Recognizing a strand edge and its neighboring helix with a minibinder

A binder that meets both a β-strand and a helix has to solve several chemical problems at once. It must pair backbone groups, cover nonpolar side chains and accommodate nearby charges, all in a single geometry. The target here, a 3-oxoacyl-[acyl-carrier-protein] reductase domain protein from Staphylococcus, poses this problem to a 65-residue minibinder. All structures and effects on binding are computed, not measured.

Target sequence: MSKTAVVTGSAGGLGKGIAERLANDGFNVVIQDINGDVLLKTEEEFKGKGYNVVAFRSDVSVKKEQQELVRFAVAEFGQLDVFVNNAGVDAVSHF

Starting binder: MSKIFIVYIPEYNLLIIFPLPEDAEILENPKSFEEVKEYLKRVDPTKGNMFEAILEVQAEVKRRQ

Predicted complex (target, then binder):
Amino acid sequence: MSKTAVVTGSAGGLGKGIAERLANDGFNVVIQDINGDVLLKTEEEFKGKGYNVVAFRSDVSVKKEQQELVRFAVAEFGQLDVFVNNAGVDAVSHF
Amino acid sequence: MSKIFIVYIPEYNLLIIFPLPEDAEILENPKSFEEVKEYLKRVDPTKGNMFEAILEVQAEVKRRQ
Repeated sequence: MSKTAVVTGSAGGLGKGIAERLANDGFNVVIQDINGDVLLKTEEEFKGKGYNVVAFRSDVSVKKEQQELVRFAVAEFGQLDVFVNNAGVDAVSHF
Repeated sequence: MSKIFIVYIPEYNLLIIFPLPEDAEILENPKSFEEVKEYLKRVDPTKGNMFEAILEVQAEVKRRQ
């Protein structure tokens, strides 16, 4: 059974790179971001490359939406093996 | 830019990876997931809350099976 990963904040930047590498290594990958438009473009790009990727748009600052993301990943792929908790309160975004 | 904090949860065979700010305090040899949760909430509250959500949902899923 293929392994499953979630990468938060993965519509672009470091998170996108991590998600792509996991997908290329054969993981099922849930990509997540608050920016739905960019997230859908990334999902389309990854699916075009043959990766088994699904998008889940959510706001990781909202507890209920954090739970929904985890439930979605388990429901979509039946298991969760790696969670890359990349998104968060990021002081670097102000520098 | 990047310290990486890694937690393995044997009960769920789950690896959780937390990219953290370069200036983040380092937690060494935690003795419980409560200590990890408190540390993460201090360093990056969003990541700490997500860690809690992961544990809650995984426990919920396991109870259904």

The binder's second strand pairs with a target strand, Leu15 and Ile17 making backbone hydrogen bonds along target Asp81, Phe83 and Asn85. Its second helix lays Met50 and Ile54 on target Phe83, and offers Glu52 and Glu56 to target Lys63 and Glu60 to target Arg71. Each mutant is made from, and compared with, the best design so far, called the baseline.

Following p.Ile54Trp, in the second helix, the binder is predicted to hold the target far less tightly. Isoleucine rests on target Phe83, whereas the mutant cannot be placed reliably. The indole is probably too large for this space.

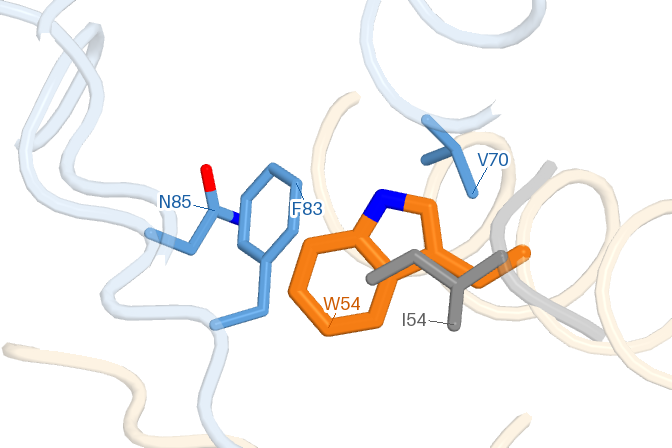
The p.Ile54Trp site with target Val70, Phe83 and Asn85; in close-ups the old side chain is gray, the new one orange and target residues blue. Only one of the repeated predictions is pictured each time, with dashes for its possible hydrogen bonds; the discussion ignores those that don't recur across predictions.

For p.Leu14Phe with p.Phe51Tyr, the direction of predicted binding is sharply downward. Binder Leu14 lies against target Leu80, Asp81 and Val82, while helical Phe51 only grazes target Asn85. No dependable complex emerges. Crowding at the strand and a poorly accommodated hydroxyl are both plausible causes.

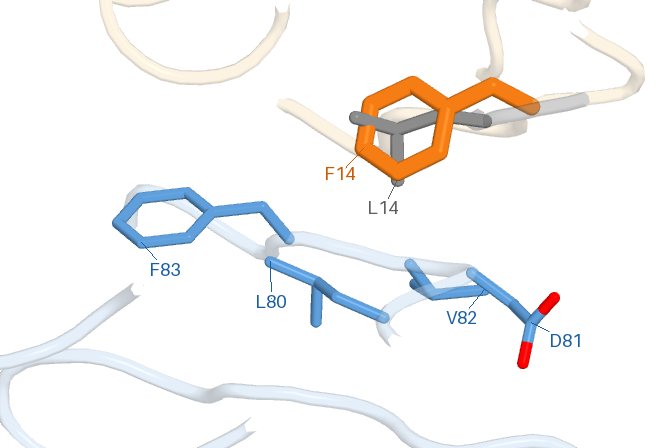
The p.Leu14Phe site with target Leu80, Asp81, Val82 and Phe83.

Introduced together, p.Phe51Tyr and p.Glu60Pro are a large setback for predicted binding. The mutant's position is uncertain, but proline cannot replace the salt bridge from Glu60 to target Arg71, and it tends to disrupt helices. The tyrosine, shared with the previous mutant, is also suspect.

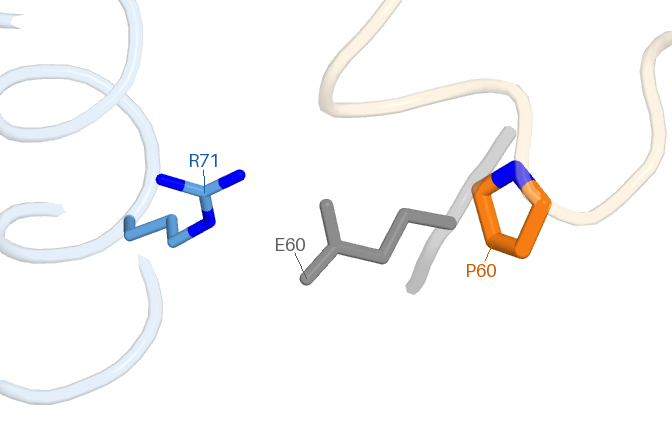
The p.Glu60Pro site with target Arg71.

The computed affinity of the mutant carrying p.Leu14Tyr, p.Phe18Ser, p.Glu56Tyr and p.Glu60Trp falls steeply. It gives up carboxylates paired with target Lys63 and Arg71, removes a ring from target Asn85 and adds bulk near target Leu80. No reliable arrangement is found, and the effects cannot be separated.

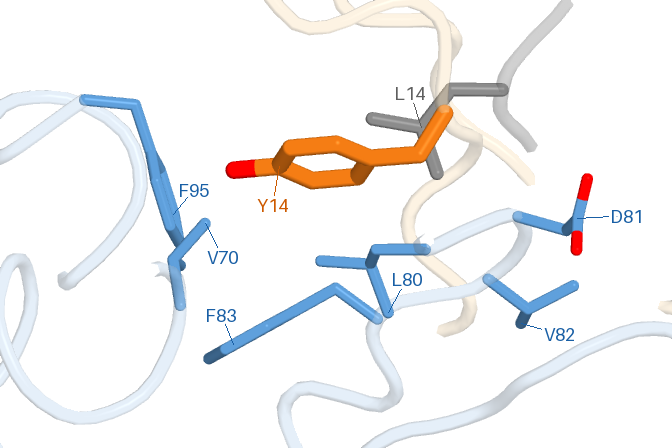
The p.Leu14Tyr site with target residues including Leu80, Asp81 and Val82.

When p.Leu15Arg and p.Asn49Ser are introduced, the modelled complex is tighter, and this mutant becomes the baseline. Arg15 keeps the backbone bonds to target Asp81 and Phe83, with no salt bridge evident. In the helix, Ser49 hydrogen-bonds to target Gln66, which asparagine scarcely touched. That bond may explain the gain, although neither mutation is tested alone.

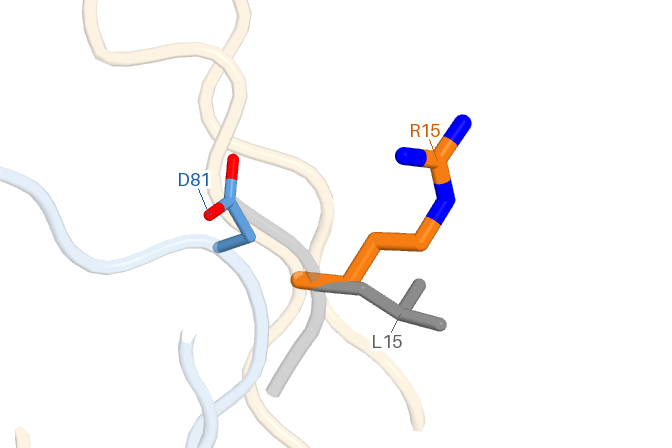
The p.Leu15Arg site with target Asp81.

Following p.Ile54Leu, the binder is expected to bind about as tightly as the baseline, which stands. Leucine still covers target Phe83 and also reaches Val70. Set beside the tryptophan result, this suggests that the site tolerates a different aliphatic shape more readily than extra volume.

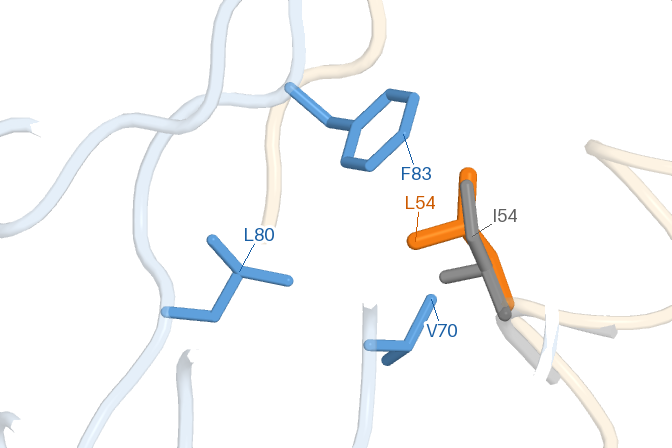
The p.Ile54Leu site with target Val70, Leu80 and Phe83.

For p.Thr46Ile, predicted binding moves in neither direction, so threonine stays. This helix position trades a backbone hydrogen bond to target Gln66 for wider packing on target Val60, Ser61 and Gly88, while binder Lys47 gains bonds to target Asn85 and Asn86. The gains and the loss may cancel.

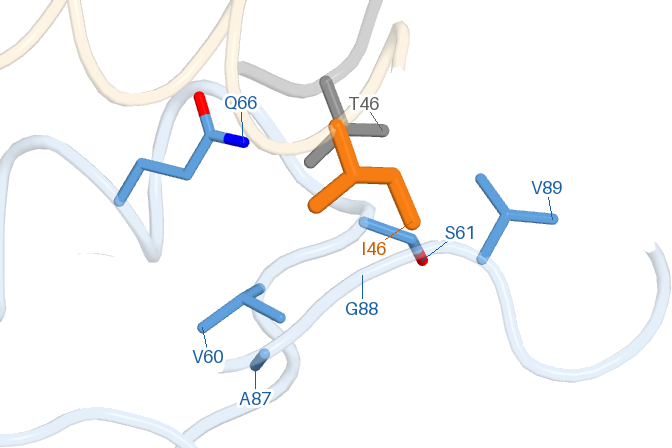
The p.Thr46Ile site with target Val60, Ser61, Gln66, Gly88 and Val89.

Introduced into the second helix, p.Gln58Met improves predicted binding and is carried forward. Glutamine only skims target Val74 and Leu80, whereas methionine settles against Leu80. A flexible nonpolar chain probably suits this hydrophobic patch better than an amide, which is costly to take out of water.

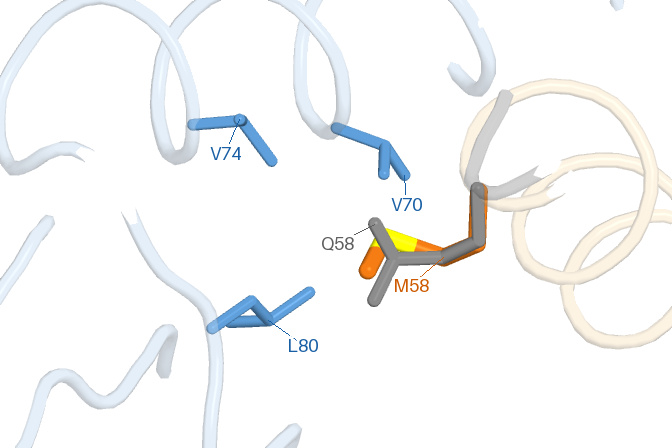
The p.Gln58Met site with target Val70, Val74 and Leu80.

The p.Lys47Ala mutant's computed affinity increases, making it the baseline. Lysine by now only brushes target Asn85 and Ala87, and alanine scarcely meets Asn85. Binder Glu52 gains packing on target Lys63, but the contacts explain little. Alanine's preference for helices may contribute.

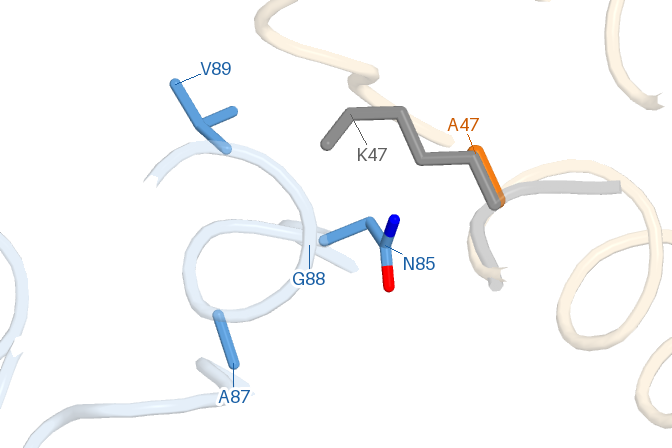
The p.Lys47Ala site with target Asn85, Ala87, Gly88 and Val89.

When p.Ile4Leu is introduced, the modelled complex is essentially no different in strength, and the mutation is dropped. Neither isomer, on the binder's first strand, makes lasting contact with the target.

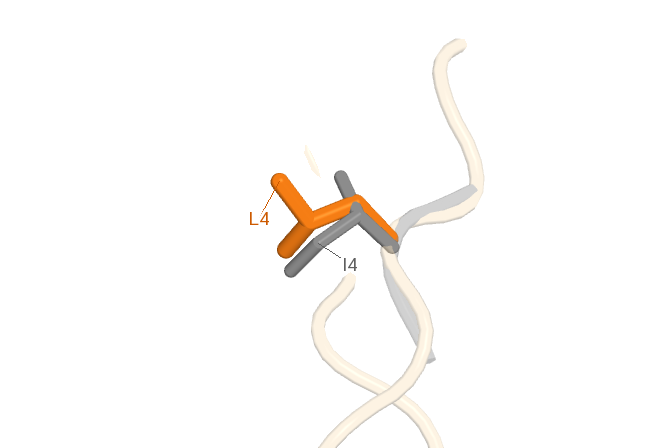
The p.Ile4Leu site, with no target residue near enough to draw.

Following p.Asn13Leu, p.Leu14His, p.Pro19Tyr and p.Glu56Gln, the binder is predicted to bind much less tightly. Leu13 takes over the packing on target Leu80, Asp81 and Val82, while His14 bonds to the Asp81 backbone, suggesting a shifted strand. Tyr19 pairs with the backbone of target Asn85 and reaches target Leu14, Ile18 and Val84. Gln56 keeps a hydrogen bond to target Gln67 but loses the salt bridge to Lys63. The shift and the lost charge may outweigh the new contacts.

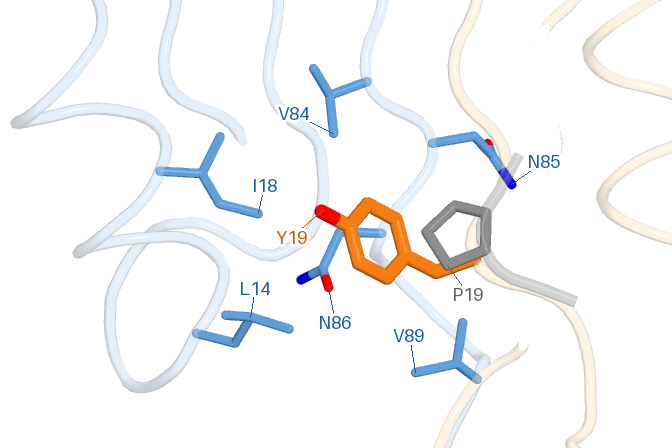
The p.Pro19Tyr site with target Leu14, Ile18, Val84 and Asn85.

For p.Glu52Gln with p.Met58Ile, predicted binding goes down. Neutral Gln52 lets go of target Lys63, and Ile58 lies on target Val70 in place of Leu80. Either the broken salt bridge or the altered packing could be responsible.

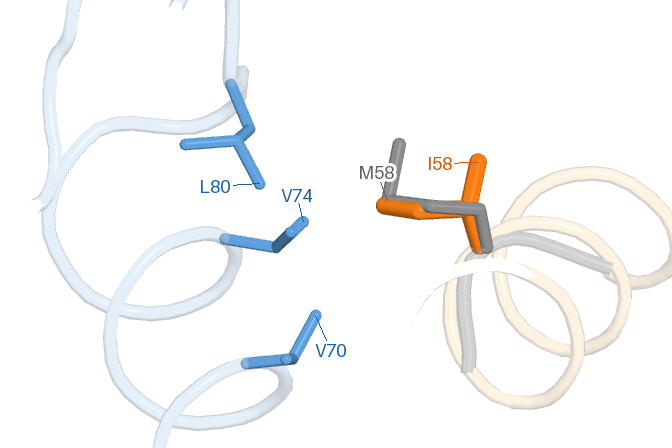
The p.Met58Ile site with target Val70, Val74 and Leu80.

Introduced as a set, p.Ile17Val, p.Pro19Asn, p.Glu52Arg and p.Met58Gly are a setback for predicted binding. Val17 preserves the strand contacts, and Asn19 adds hydrogen bonds to target Asn85 and Asn86. The cost more likely lies in the helix, where Arg52 reverses the charge that paired with target Lys63 and Gly58 has no side chain to offer target Leu80.

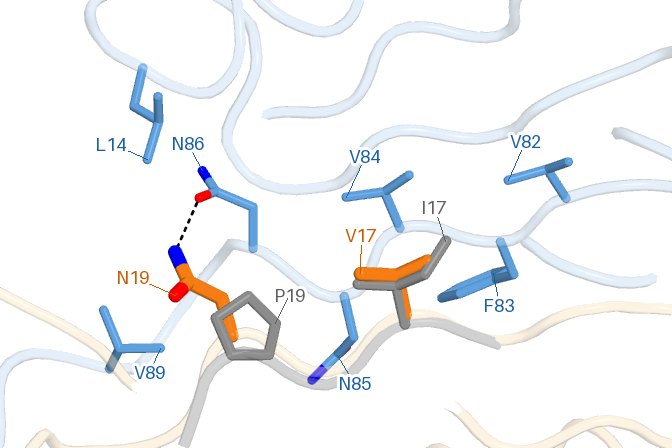
The p.Ile17Val and p.Pro19Asn sites with target Phe83, Val84, Asn85 and Asn86.

The p.Lys41Glu mutant's computed affinity is roughly maintained, and the baseline keeps lysine. This position on the first helix has no persistent target contact with either charge, which probably explains the indifference.

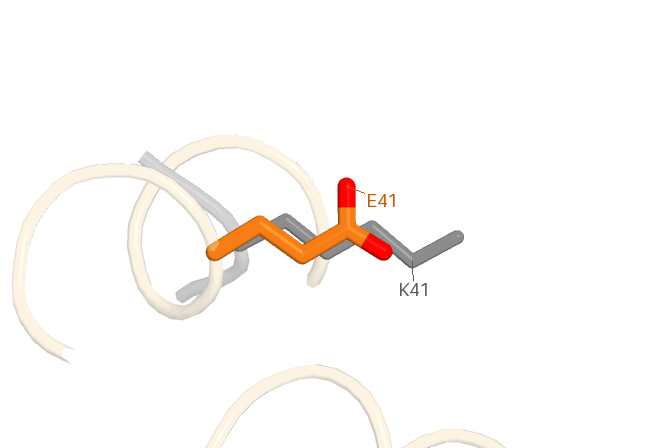
The p.Lys41Glu site, with no target residue within drawing range.

When p.Ile16Ser, p.Ile17Met, p.Leu20Gln and p.Ala53His are introduced, the predicted complex is far weaker and its geometry unreliable. In the baseline, Ile16 and Ile17 cover target Phe83 and Val84, Ala53 fits against target Lys63, Gln66 and Gln67, and Leu20 makes no regular contact. Lost nonpolar packing and crowding by histidine are both reasonable explanations.

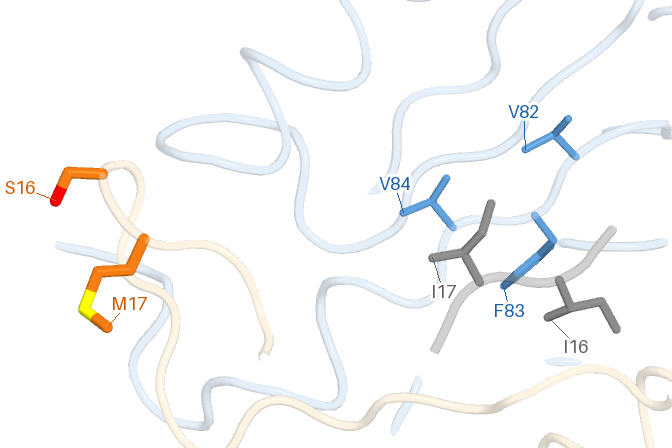
The p.Ile17Met and p.Ile16Ser sites, with the mutant laid onto the earlier design's pose, beside target Val82, Phe83 and Val84.

Following p.Ser2Pro, p.Pro19Ile, p.Ala24Thr and p.Gly48Ala, the binder is expected to bind more tightly, and all four enter the baseline. Pro19 rested on target Val89. Ile19, which has the backbone NH that proline lacks, pairs with target Asn85 and packs against Val84 and Asn86. This extended pairing is a plausible source of the gain, though it did not rescue the Tyr19 or Asn19 mutants. The other mutations make little or no target contact but may steady the fold.

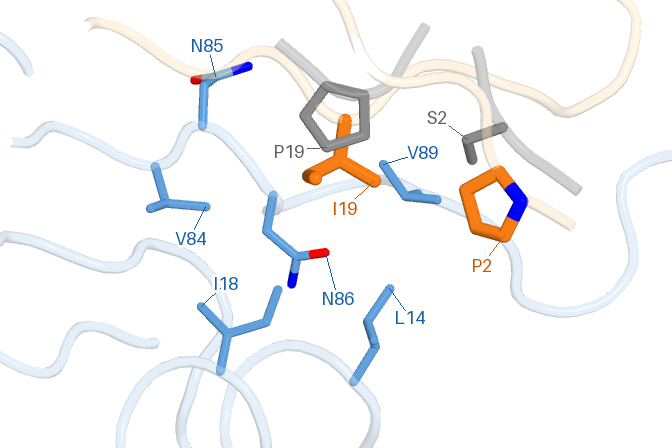
The p.Pro19Ile and p.Ser2Pro sites with target Leu14, Val84, Asn85 and Asn86.

For p.Arg15Asn with p.Phe18Asn, predicted binding stays about level, and neither is kept. Asn15 makes the same backbone bonds as leucine and arginine did. Asn18 replaces packing on target Asn85 with a hydrogen bond, perhaps an even exchange.

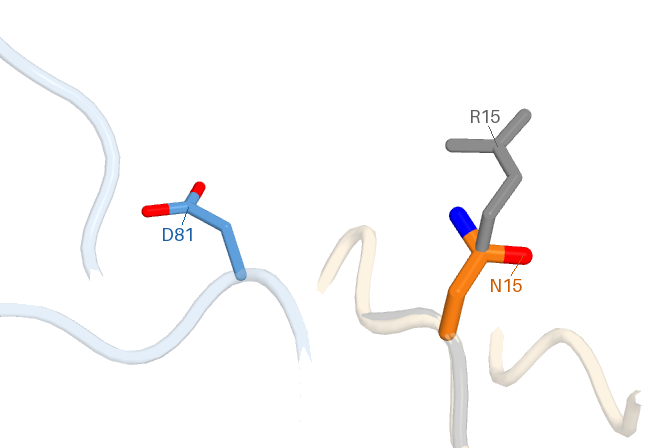
The p.Arg15Asn site with target Asp81.

Introduced together, p.Phe18Thr, p.Glu22Gln, p.Ser49Thr and p.Met50Thr are about neutral for predicted binding and are not retained. Thr18 both touches and hydrogen-bonds to target Asn85, and loop residue 22 stays out of contact. Thr49 turns to target Lys63, while Thr50 takes over the bond to target Gln66 and still meets Phe83. The neighbors appear to compensate for each other.

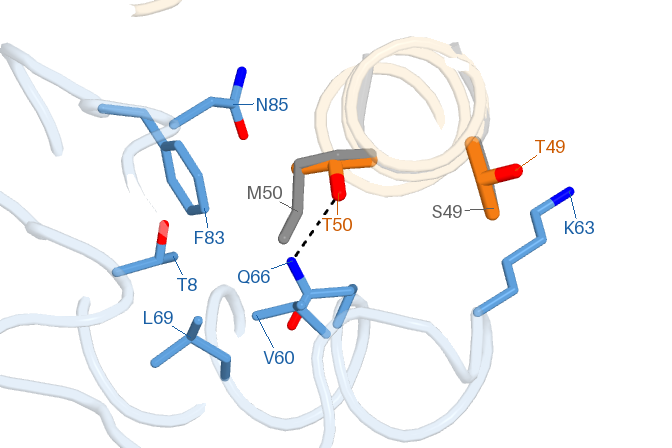
The p.Met50Thr and p.Ser49Thr sites with target Val60, Lys63, Gln66 and Phe83.

The best design overall carries p.Ser2Pro, p.Leu15Arg, p.Pro19Ile, p.Ala24Thr, p.Lys47Ala, p.Gly48Ala, p.Asn49Ser and p.Gln58Met. It is predicted to bind far better than the starting binder, and its interface is modelled with confidence.

Final binder: MPKIFIVYIPEYNLRIIFILPEDTEILENPKSFEEVKEYLKRVDPTAASMFEAILEVMAEVKRRQ

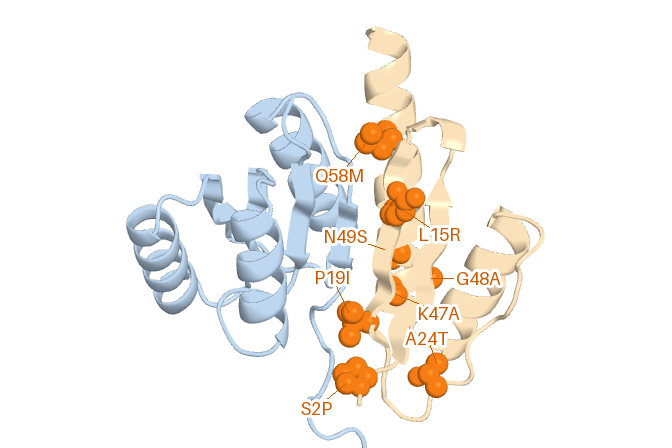
The whole final complex, with the target pale blue, the binder pale orange and side chains that differ from the start as orange spheres.

The predictions favor a binder strand whose backbone at positions 15, 17 and 19 pairs with the target from Asp81 to Asn85. Aliphatic side chains at binder positions 14, 16, 17 and 19 supply the packing, while 15 and 18 tolerate polar ones.

On the binder's helix, they favor isoleucine or leucine at 54 over target Phe83, methionine at 58 against target Leu80, alanine at 47 and a hydrogen-bonding partner for target Gln66, such as Ser49. Binder Met50, Ala53, Val57 and Val61 complete this face, and glutamates at 52, 56 and 60 answer target Lys63 and Arg71. The clearest thing to avoid is a bulky ring at binder position 54. Combined mutants also caution, less specifically, against removing those glutamates, placing rings at 14 or 53, tyrosine at 51 or serine at 16, and interrupting the helix with proline or glycine.